# Mutating a nanobody against a Terriglobus MarR regulator

The target is a MarR-family DNA-binding transcriptional regulator from Terriglobus.

Target sequence: MFCYCAQARRLARVLTARYDMALAPADLTAAQFETLSLLQAVGTSTGRVLAERLLLSKTTLSRNVKPLIDAGLISARQGDEDARQTLYVLATKGRQRLAKALPLWQAAHNASLEMLGASAAPSQHALQQMTQALR

Starting nanobody binder, numbered sequentially along the chain: EVQLVESGGGVVQPGGSLRLSCAASGFFIYLITMSWVRQAPGKGPEWVSSISDDGGKTYYADSVKGRFTISRDNSKNTLYLQMNSLRPEDTALYYCARERLDRPNSFHKSSQGTLVTVSS

Backbone model:
């Protein structure tokens, strides 16, 4: 008996534990690293758009962003076109934290590629294909 | 720091082909839509093609449909543009652009680009 959801959740727990450990010297979790990386790529964003791009619920994103704001890694400002919207932007401390985290992430990524060996490319393709087909 | 580096341009005869590459650093392309933009001498920038974060949706300007193919390799953090059946009007500086939510519909050049010249 095979459940796609259960197997994907098991894989996510395994990878999250590995990347959380690797990123710990930069004081970031894997989820925080992904959020900061997205903001660096896109500039600023509303919470709604961040949640959409990270494939998170609004509630989950809100919980993830709050510690980042409290630590000064992300700042919030009033939207230019809609003053009721809050825009999140990567702060200077956030850019500095990402710079420290990137080589740590790269080491974990390379270690994962080595452990997966010949399975690395097919596995990546399968994950992308499933996410695309089911989202 | 965010960087985009294009390569693969050159001089080619009409009907020829080129494959452009765009290597990204400082961010992960798998998180965002990536685009190719071109700028012919003396003209403003022209959007050429876009590809979604997972590669599932591709979009093309009418002038390049059927001749150009955009693709991405997220494991190499690299974007590609395969250009076939090239025409003199495809002559331009080509550059890749990342999605910017703070500057929507911006075709601002943030890299040097790669020059494509199609001439007989």
């Amino acid at each position: 008996m095979f459940c796609y959801c259960a197997q994907a959740r098991r894989l996510a727990r395994v990878l999250t534990a590995r990347y959380d450990m690797a990123l710990a010297p930069a004081d970031l979790t894997a989820a925080q690293f992904e959020t900061l990386s997205l903001l660096q790529a896109v500039g600023t964003s509303t919470g709604r758009v961040l949640a959409e791009r990270l494939l998170l619920s609004k509630t989950t994103l809100s919980r993830n962003v709050k510690p980042l704001i409290d630590a000064g890694l992300i700042s919030a400002r009033q939207g230019d076109e809609d003053a009721r919207q809050t825009l999140y932007v990567l702060a200077t401390k956030g850019r500095q934290r990402l710079a420290k985290a990137l080589p740590l992430w790269q080491a974990a990524h390379n270690a994962s590629l080595e452990m997966l060996g010949a399975s690395a490319a097919p596995s990546q393709h399968a994950l992308q294909q499933m996410t695309q087909a089911l989202r | 720091e965010v960087q985009l580096v294009e390569s693969g341009g050159g001089v080619v005869q009409p009907g020829g082909s080129l494959r452009l590459s765009c290597a990204a650093s400082g961010f992960f392309i798998y998180l965002i839509t990536m685009s190719w933009v071109r700028q012919a001498p003396g003209k403003g920038p022209e959007w050429v093609s876009s590809i979604s974060d997972d590669g599932g949706k591709t979009y093309y300007a009418d002038s390049v449909k059927g001749r150009f193919t955009i693709s991405r390799d997220n494991s190499k953090n690299t974007l590609y543009l395969q250009m076939n059946s090239l025409r003199p009007e495809d002559t331009a500086l080509y550059y890749c652009a990342r999605e910017r939510l703070d500057r929507p519909n911006s075709f601002h050049k943030s890299s040097q680009g790669t020059l494509v010249t199609v001439s007989s």

All structures and binding changes described here are computed predictions, not measurements.

## Mutant 1

The bottom line on p.Glu99Gln with p.Arg100Met, in the binder's CDR3 loop, is poorer predicted binding. Neutral Gln99 gives up glutamate's salt bridge to target Arg53, and Met100 resting against target Val42 apparently does not compensate. The starting design remains the current lead.

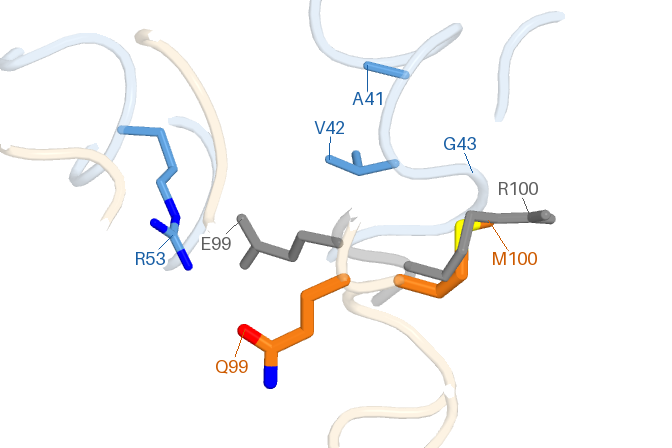
Mutations p.Glu99Gln and p.Arg100Met near target Val42 and Arg53, with old side chains gray, new ones orange and target residues blue. These views use one predicted model apiece and draw its polar contacts as dashes; a bond that most other predictions lack is treated as absent in the text.

## Mutant 2

For p.Arg98Leu, at the base of CDR3, the predicted effect is unfavorable. Leucine still touches target Ala41, but its side chain cannot hydrogen-bond to that residue's backbone as arginine does. Binder Leu101 also loses its backbone hydrogen bond with target Val42, suggesting that Arg98 helps position the loop. Arg98 stays.

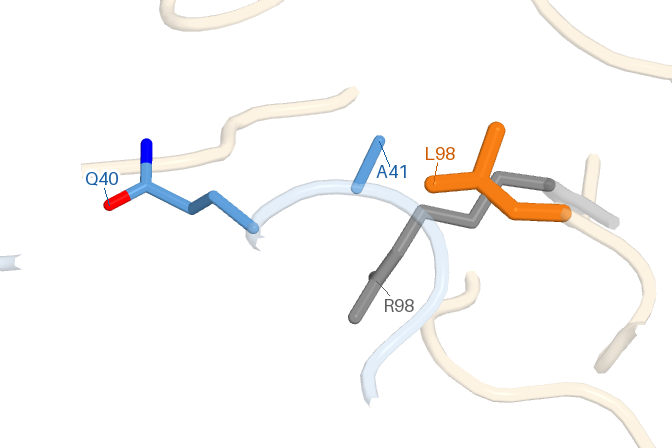
Mutation p.Arg98Leu beside target Gln40 and Ala41.

## Mutant 3

Together, p.Tyr30Phe in CDR1 and p.Arg100Tyr are predicted to hurt binding. Both positions make little contact before or after. The cost may be indirect, since backbone hydrogen bonds from binder Gly26 to target Gln40 and binder Leu101 to target Val42 disappear. Neither mutation is kept.

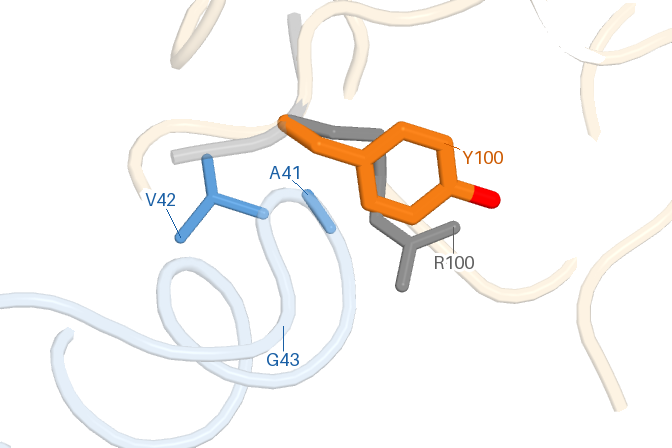
Mutation p.Arg100Tyr near target Ala41, Val42 and Gly43.

## Mutant 4

Set against the current lead, the mutant with p.Asp54Gln in CDR2 and p.Leu101Phe has superior predicted binding. Phe101 keeps leucine's contacts with target Val42 and Val49, and its larger ring also reaches Ser45 and Arg53. Gln54 touches target Arg135 but forfeits the salt bridge. The wider packing may outweigh that loss, though the pair alone cannot show this. Both mutations carry forward.

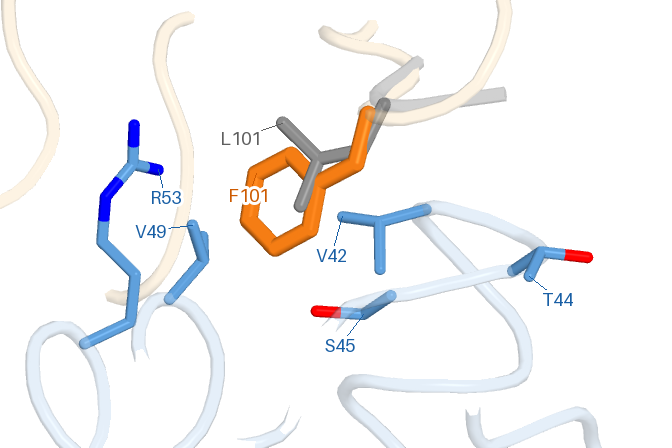
Mutation p.Leu101Phe among target Val42, Ser45, Val49 and Arg53.

## Mutant 5

Note that p.Glu99Tyr weakens predicted affinity. The salt bridge to target Arg53 gives way to a glancing contact with target Val42. Since glutamine also removes this bridge in a poorer mutant, the negative charge probably matters. Glu99 stays.

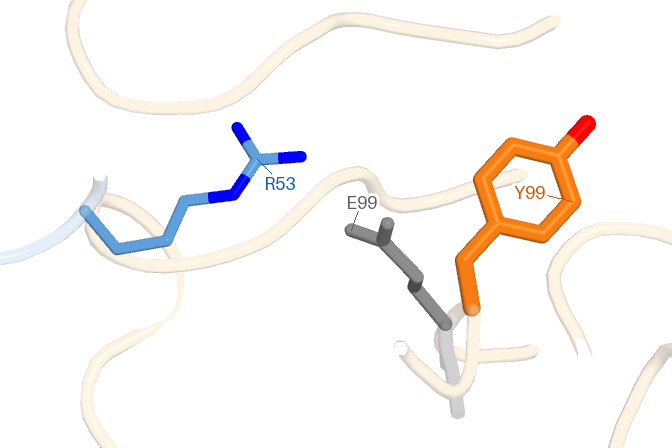
Mutation p.Glu99Tyr beside target Arg53.

## Mutant 6

With p.Asp102Tyr on the binder, modelled binding is up against the current lead. Aspartate touches target Gly43 and hydrogen-bonds to the Thr44 backbone. Tyrosine pairs backbone to backbone with target Thr44 and lies against Thr44 and Leu87, while binder Phe101 gains target Leu38. An aromatic ring likely suits this partly nonpolar surface better than a short acid. Tyr102 is kept.

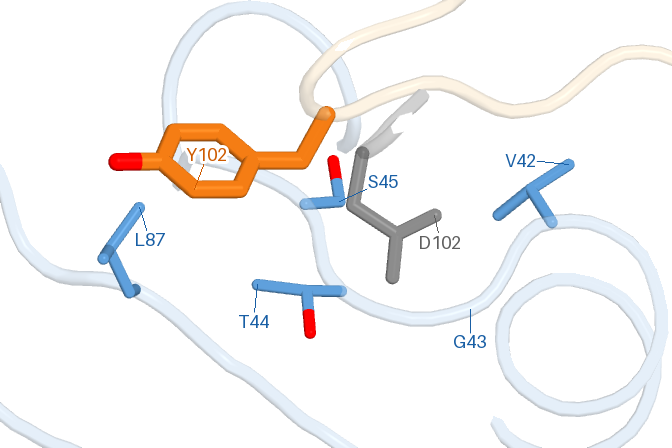
Mutation p.Asp102Tyr near target Gly43, Thr44 and Leu87.

## Mutant 7

Combining p.Phe27Val and p.Leu31Ile in CDR1 with p.Gly55Asn and p.Gly56Tyr in CDR2 gives poorer predicted binding. Val27 still meets target Ala41, and the new CDR2 residues engage target Gln128 and Gln132. However, Ile31 lacks leucine's backbone hydrogen bond to target Arg53, and binder Val2 and Gly26 release target Gln40. No single mutation can be blamed, and all are dropped.

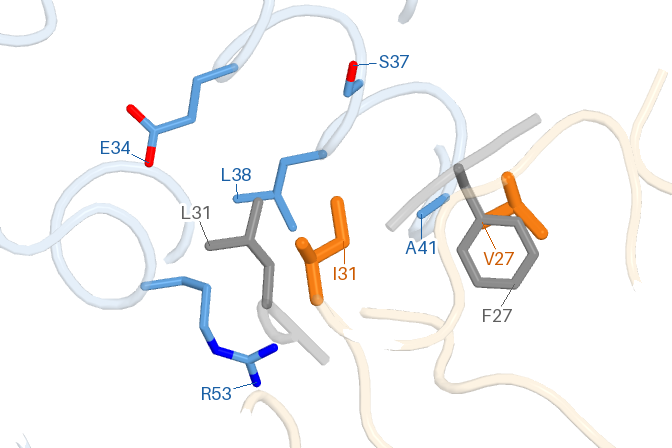
Mutations p.Leu31Ile and p.Phe27Val near target Ser37, Leu38, Ala41 and Arg53.

## Mutant 8

For p.Phe28Leu with p.Gly56Tyr, the computed call is neutral. Leu28 retains phenylalanine's contacts with target Phe33 and Trp105 and adds Leu102. Tyr56 spreads over target Gln128, Gln129 and Gln132, where glycine hardly reaches, while binder Gly26 loses its bond to target Gln40. Extra contacts need not mean better predicted binding, and the current lead stands.

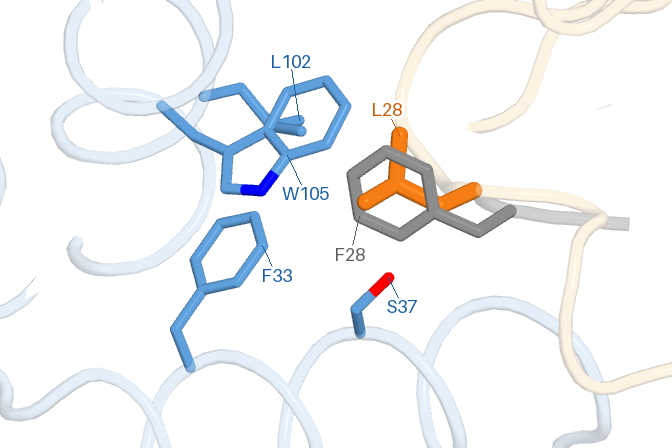
Mutation p.Phe28Leu among target Phe33, Ser37, Leu102 and Trp105.

## Mutant 9

Evaluated together, p.Ile29Met, p.Asp53Tyr, p.Gln54Asp and p.Lys57Arg are predicted to help binding. The salt bridge to target Arg135 passes from binder position 53 to the restored Asp54, and binder Tyr53 lies against target Arg53. CDR2 thus keeps its charge pair while adding packing, a plausible source of the gain. Positions 29 and 57 make no lasting target contact in either form, so their share is unknown. The whole set carries forward.

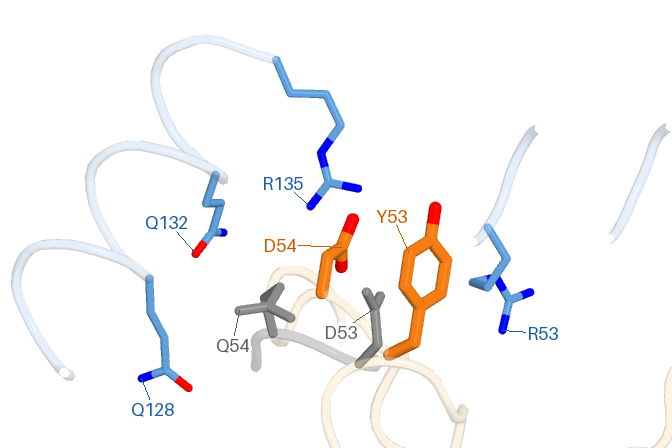
Mutations p.Gln54Asp and p.Asp53Tyr near target Arg53, Gln132 and Arg135.

## Mutant 10

Against the current lead, the mutant with p.Phe27Arg, p.Phe28Ile, p.Leu31Asn and p.Arg100Lys is far inferior in predicted binding. It cannot be placed reliably on the target, so its contacts are unknown. The old CDR1 side chains cover target Phe33, Leu38, Ala41 and Trp105, and losing that hydrophobic fit is a possible cause. The mutant is discarded.

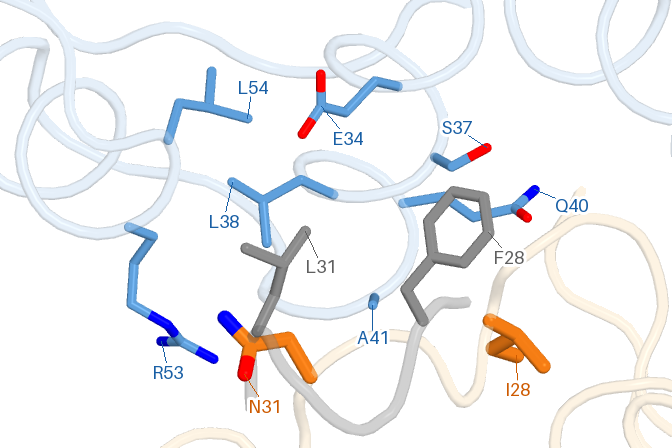
Mutations p.Leu31Asn and p.Phe28Ile with target Glu34, Ser37, Leu38 and Leu54.

## Mutant 11

On its own, p.Phe101Glu greatly weakens predicted affinity. Phenylalanine nestles among target Leu38, Val42, Ser45, Val49 and Arg53, whereas glutamate holds no stable contact. Burying a charge in this largely nonpolar patch is probably too costly, even with an arginine nearby. Phe101 stays.

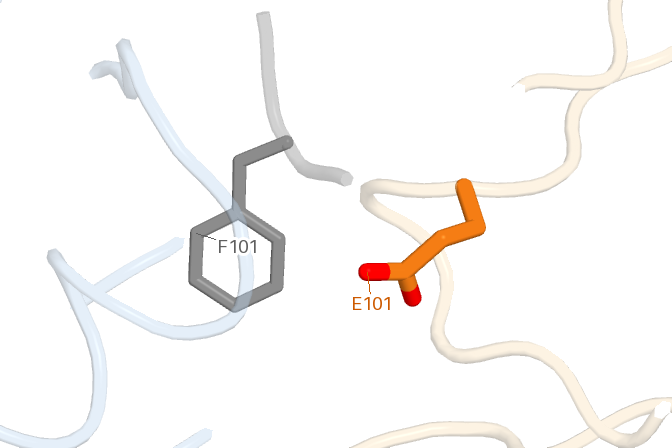
Mutation p.Phe101Glu, with the old binder laid onto the new pose and no target residue close enough to draw.

## Mutant 12

With p.Phe101Tyr, modelled binding is sharply down. Tyrosine adds a hydrogen bond to target Arg53 but loses contact with target Leu38 and Ser45, along with the backbone bond to Val42. Accommodating the hydroxyl seems to unseat the residue, so even a conservative change can be expensive. It is not kept.

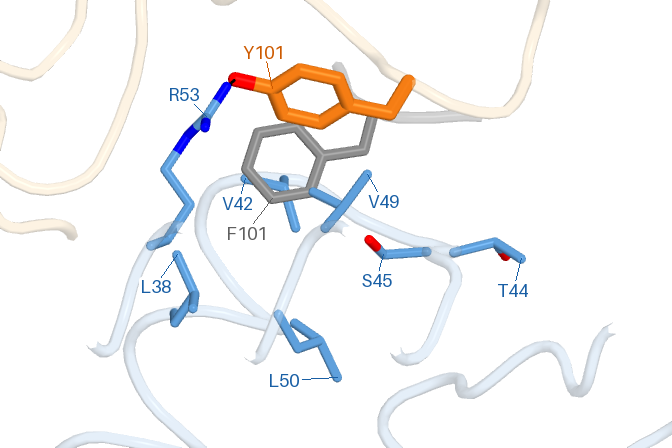
Mutation p.Phe101Tyr among target Leu38, Val42, Val49 and Arg53.

## Mutant 13

The bottom line on the reversion p.Phe101Leu is poorer predicted binding. Leucine preserves the backbone bond to target Val42 but falls short of target Leu38 and Arg53. This isolates a benefit of phenylalanine that mutant 4 could only suggest, and the current lead stands.

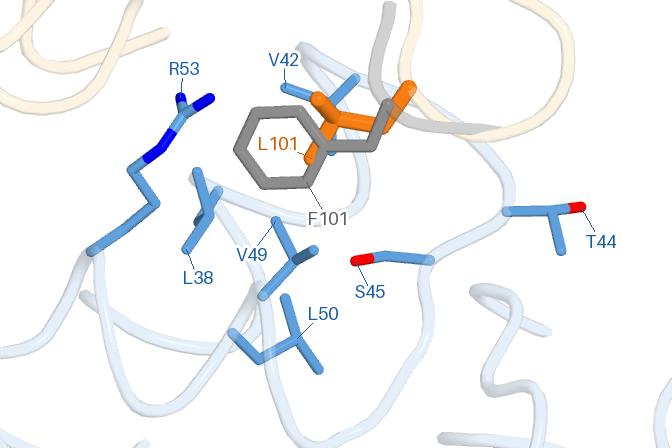
Mutation p.Phe101Leu among target Leu38, Val42, Val49 and Arg53.

## Mutant 14

For the reversions p.Met29Ile, p.Tyr53Asp, p.Phe101Leu and p.Tyr102Asp, the computed call is strongly unfavorable. Binder Asp53 regains its bridge to target Arg135. However, CDR3 loses its backbone pairing with target Val42 and Thr44, and position 102 no longer reaches target Leu87 or Asp80. The drop exceeds that for Leu101 alone, consistent with Tyr102 contributing too. None is adopted.

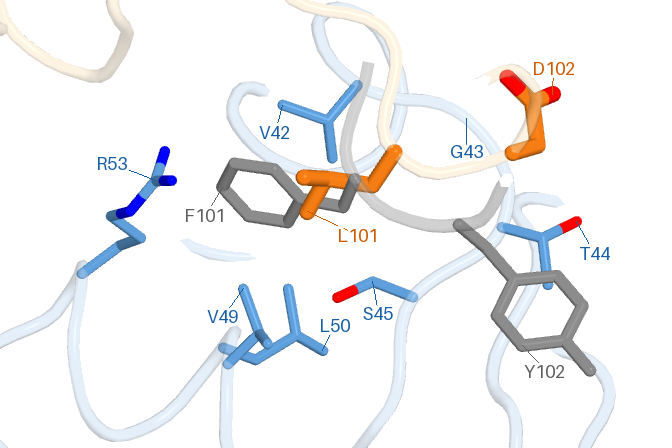
Mutations p.Phe101Leu and p.Tyr102Asp near target Val42, Thr44 and Val49.

## Mutant 15

The pair p.Phe28Tyr and p.Arg98Tyr is predicted to hurt binding. Tyr28 gains a hydrogen bond to target Trp105 but leaves target Ser37. Tyr98 keeps arginine's bond to target Ala41, yet binder Phe101 loses its backbone bond to target Val42. That echoes mutant 2, although either mutation could be responsible here. Both are dropped.

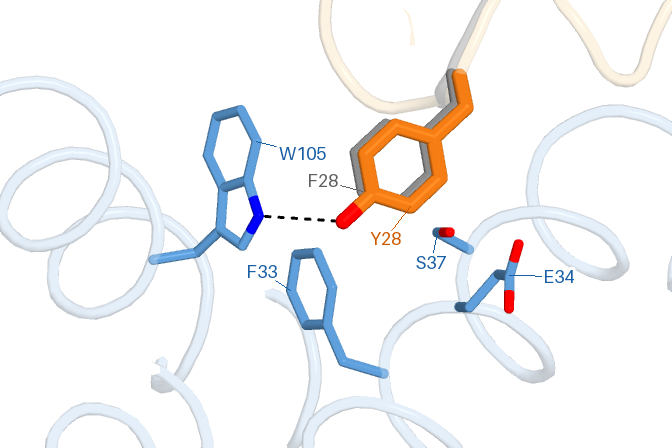
Mutation p.Phe28Tyr among target Phe33, Glu34, Ser37 and Trp105.

## Mutant 16

Compared with the current lead, p.Tyr53Glu with p.Phe101Asn gives far inferior predicted binding. Binder Glu53 trades packing against target Arg53 for a bridge to target Arg135. Asn101 hydrogen-bonds to target Ser45 but loses target Leu38, Arg53 and the Val42 backbone bond. The new polar interactions apparently cannot replace aromatic packing, and the mutant is rejected.

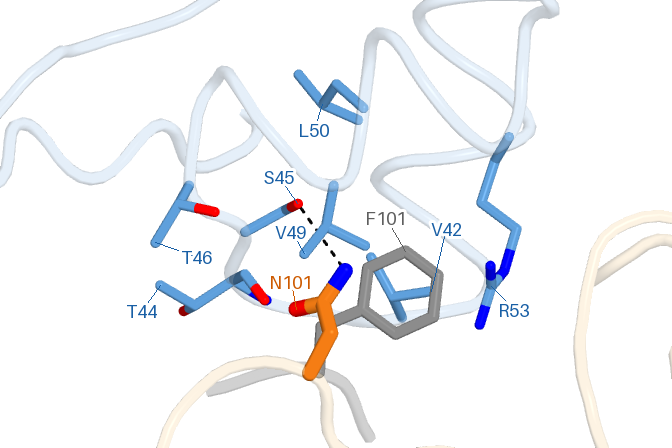
Mutation p.Phe101Asn near target Val42, Ser45, Val49 and Arg53.

## What the target wants from a binder

The best design is mutant 9, predicted to bind far better than the start. Its net mutations are p.Ile29Met, p.Asp53Tyr, p.Lys57Arg, p.Leu101Phe and p.Asp102Tyr.

Final sequence: EVQLVESGGGVVQPGGSLRLSCAASGFFMYLITMSWVRQAPGKGPEWVSSISYDGGRTYYADSVKGRFTISRDNSKNTLYLQMNSLRPEDTALYYCARERFYRPNSFHKSSQGTLVTVSS

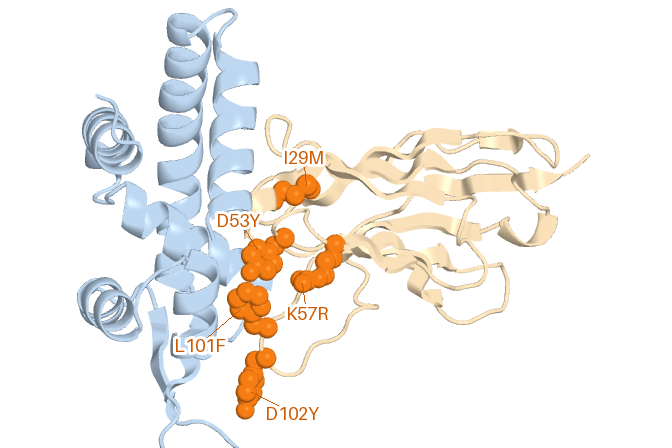
The final complex, with the target pale blue, the binder pale orange and side chains that differ from the start as orange spheres.

The predictions most clearly favor an aromatic pair in CDR3: Phe101 against target Leu38, Val42 and Val49, and Tyr102 against target Thr44 and Leu87, each secured by backbone hydrogen bonding. They also favor binder Arg98 beside target Ala41, and an acid at binder position 99 facing target Arg53.

With less certainty, because these mutations come in groups, they favor hydrophobic CDR1 residues at 27, 28 and 31 along the target's helices. The same caution applies to binder Tyr53 against target Arg53 and binder Asp54 paired with target Arg135.

The predictions argue against charged, polar or smaller replacements for binder Phe101, including tyrosine, and against removing the charge of Glu99. They also disfavor changes that disturb the backbone pairing with target Val42, even when new contacts appear elsewhere.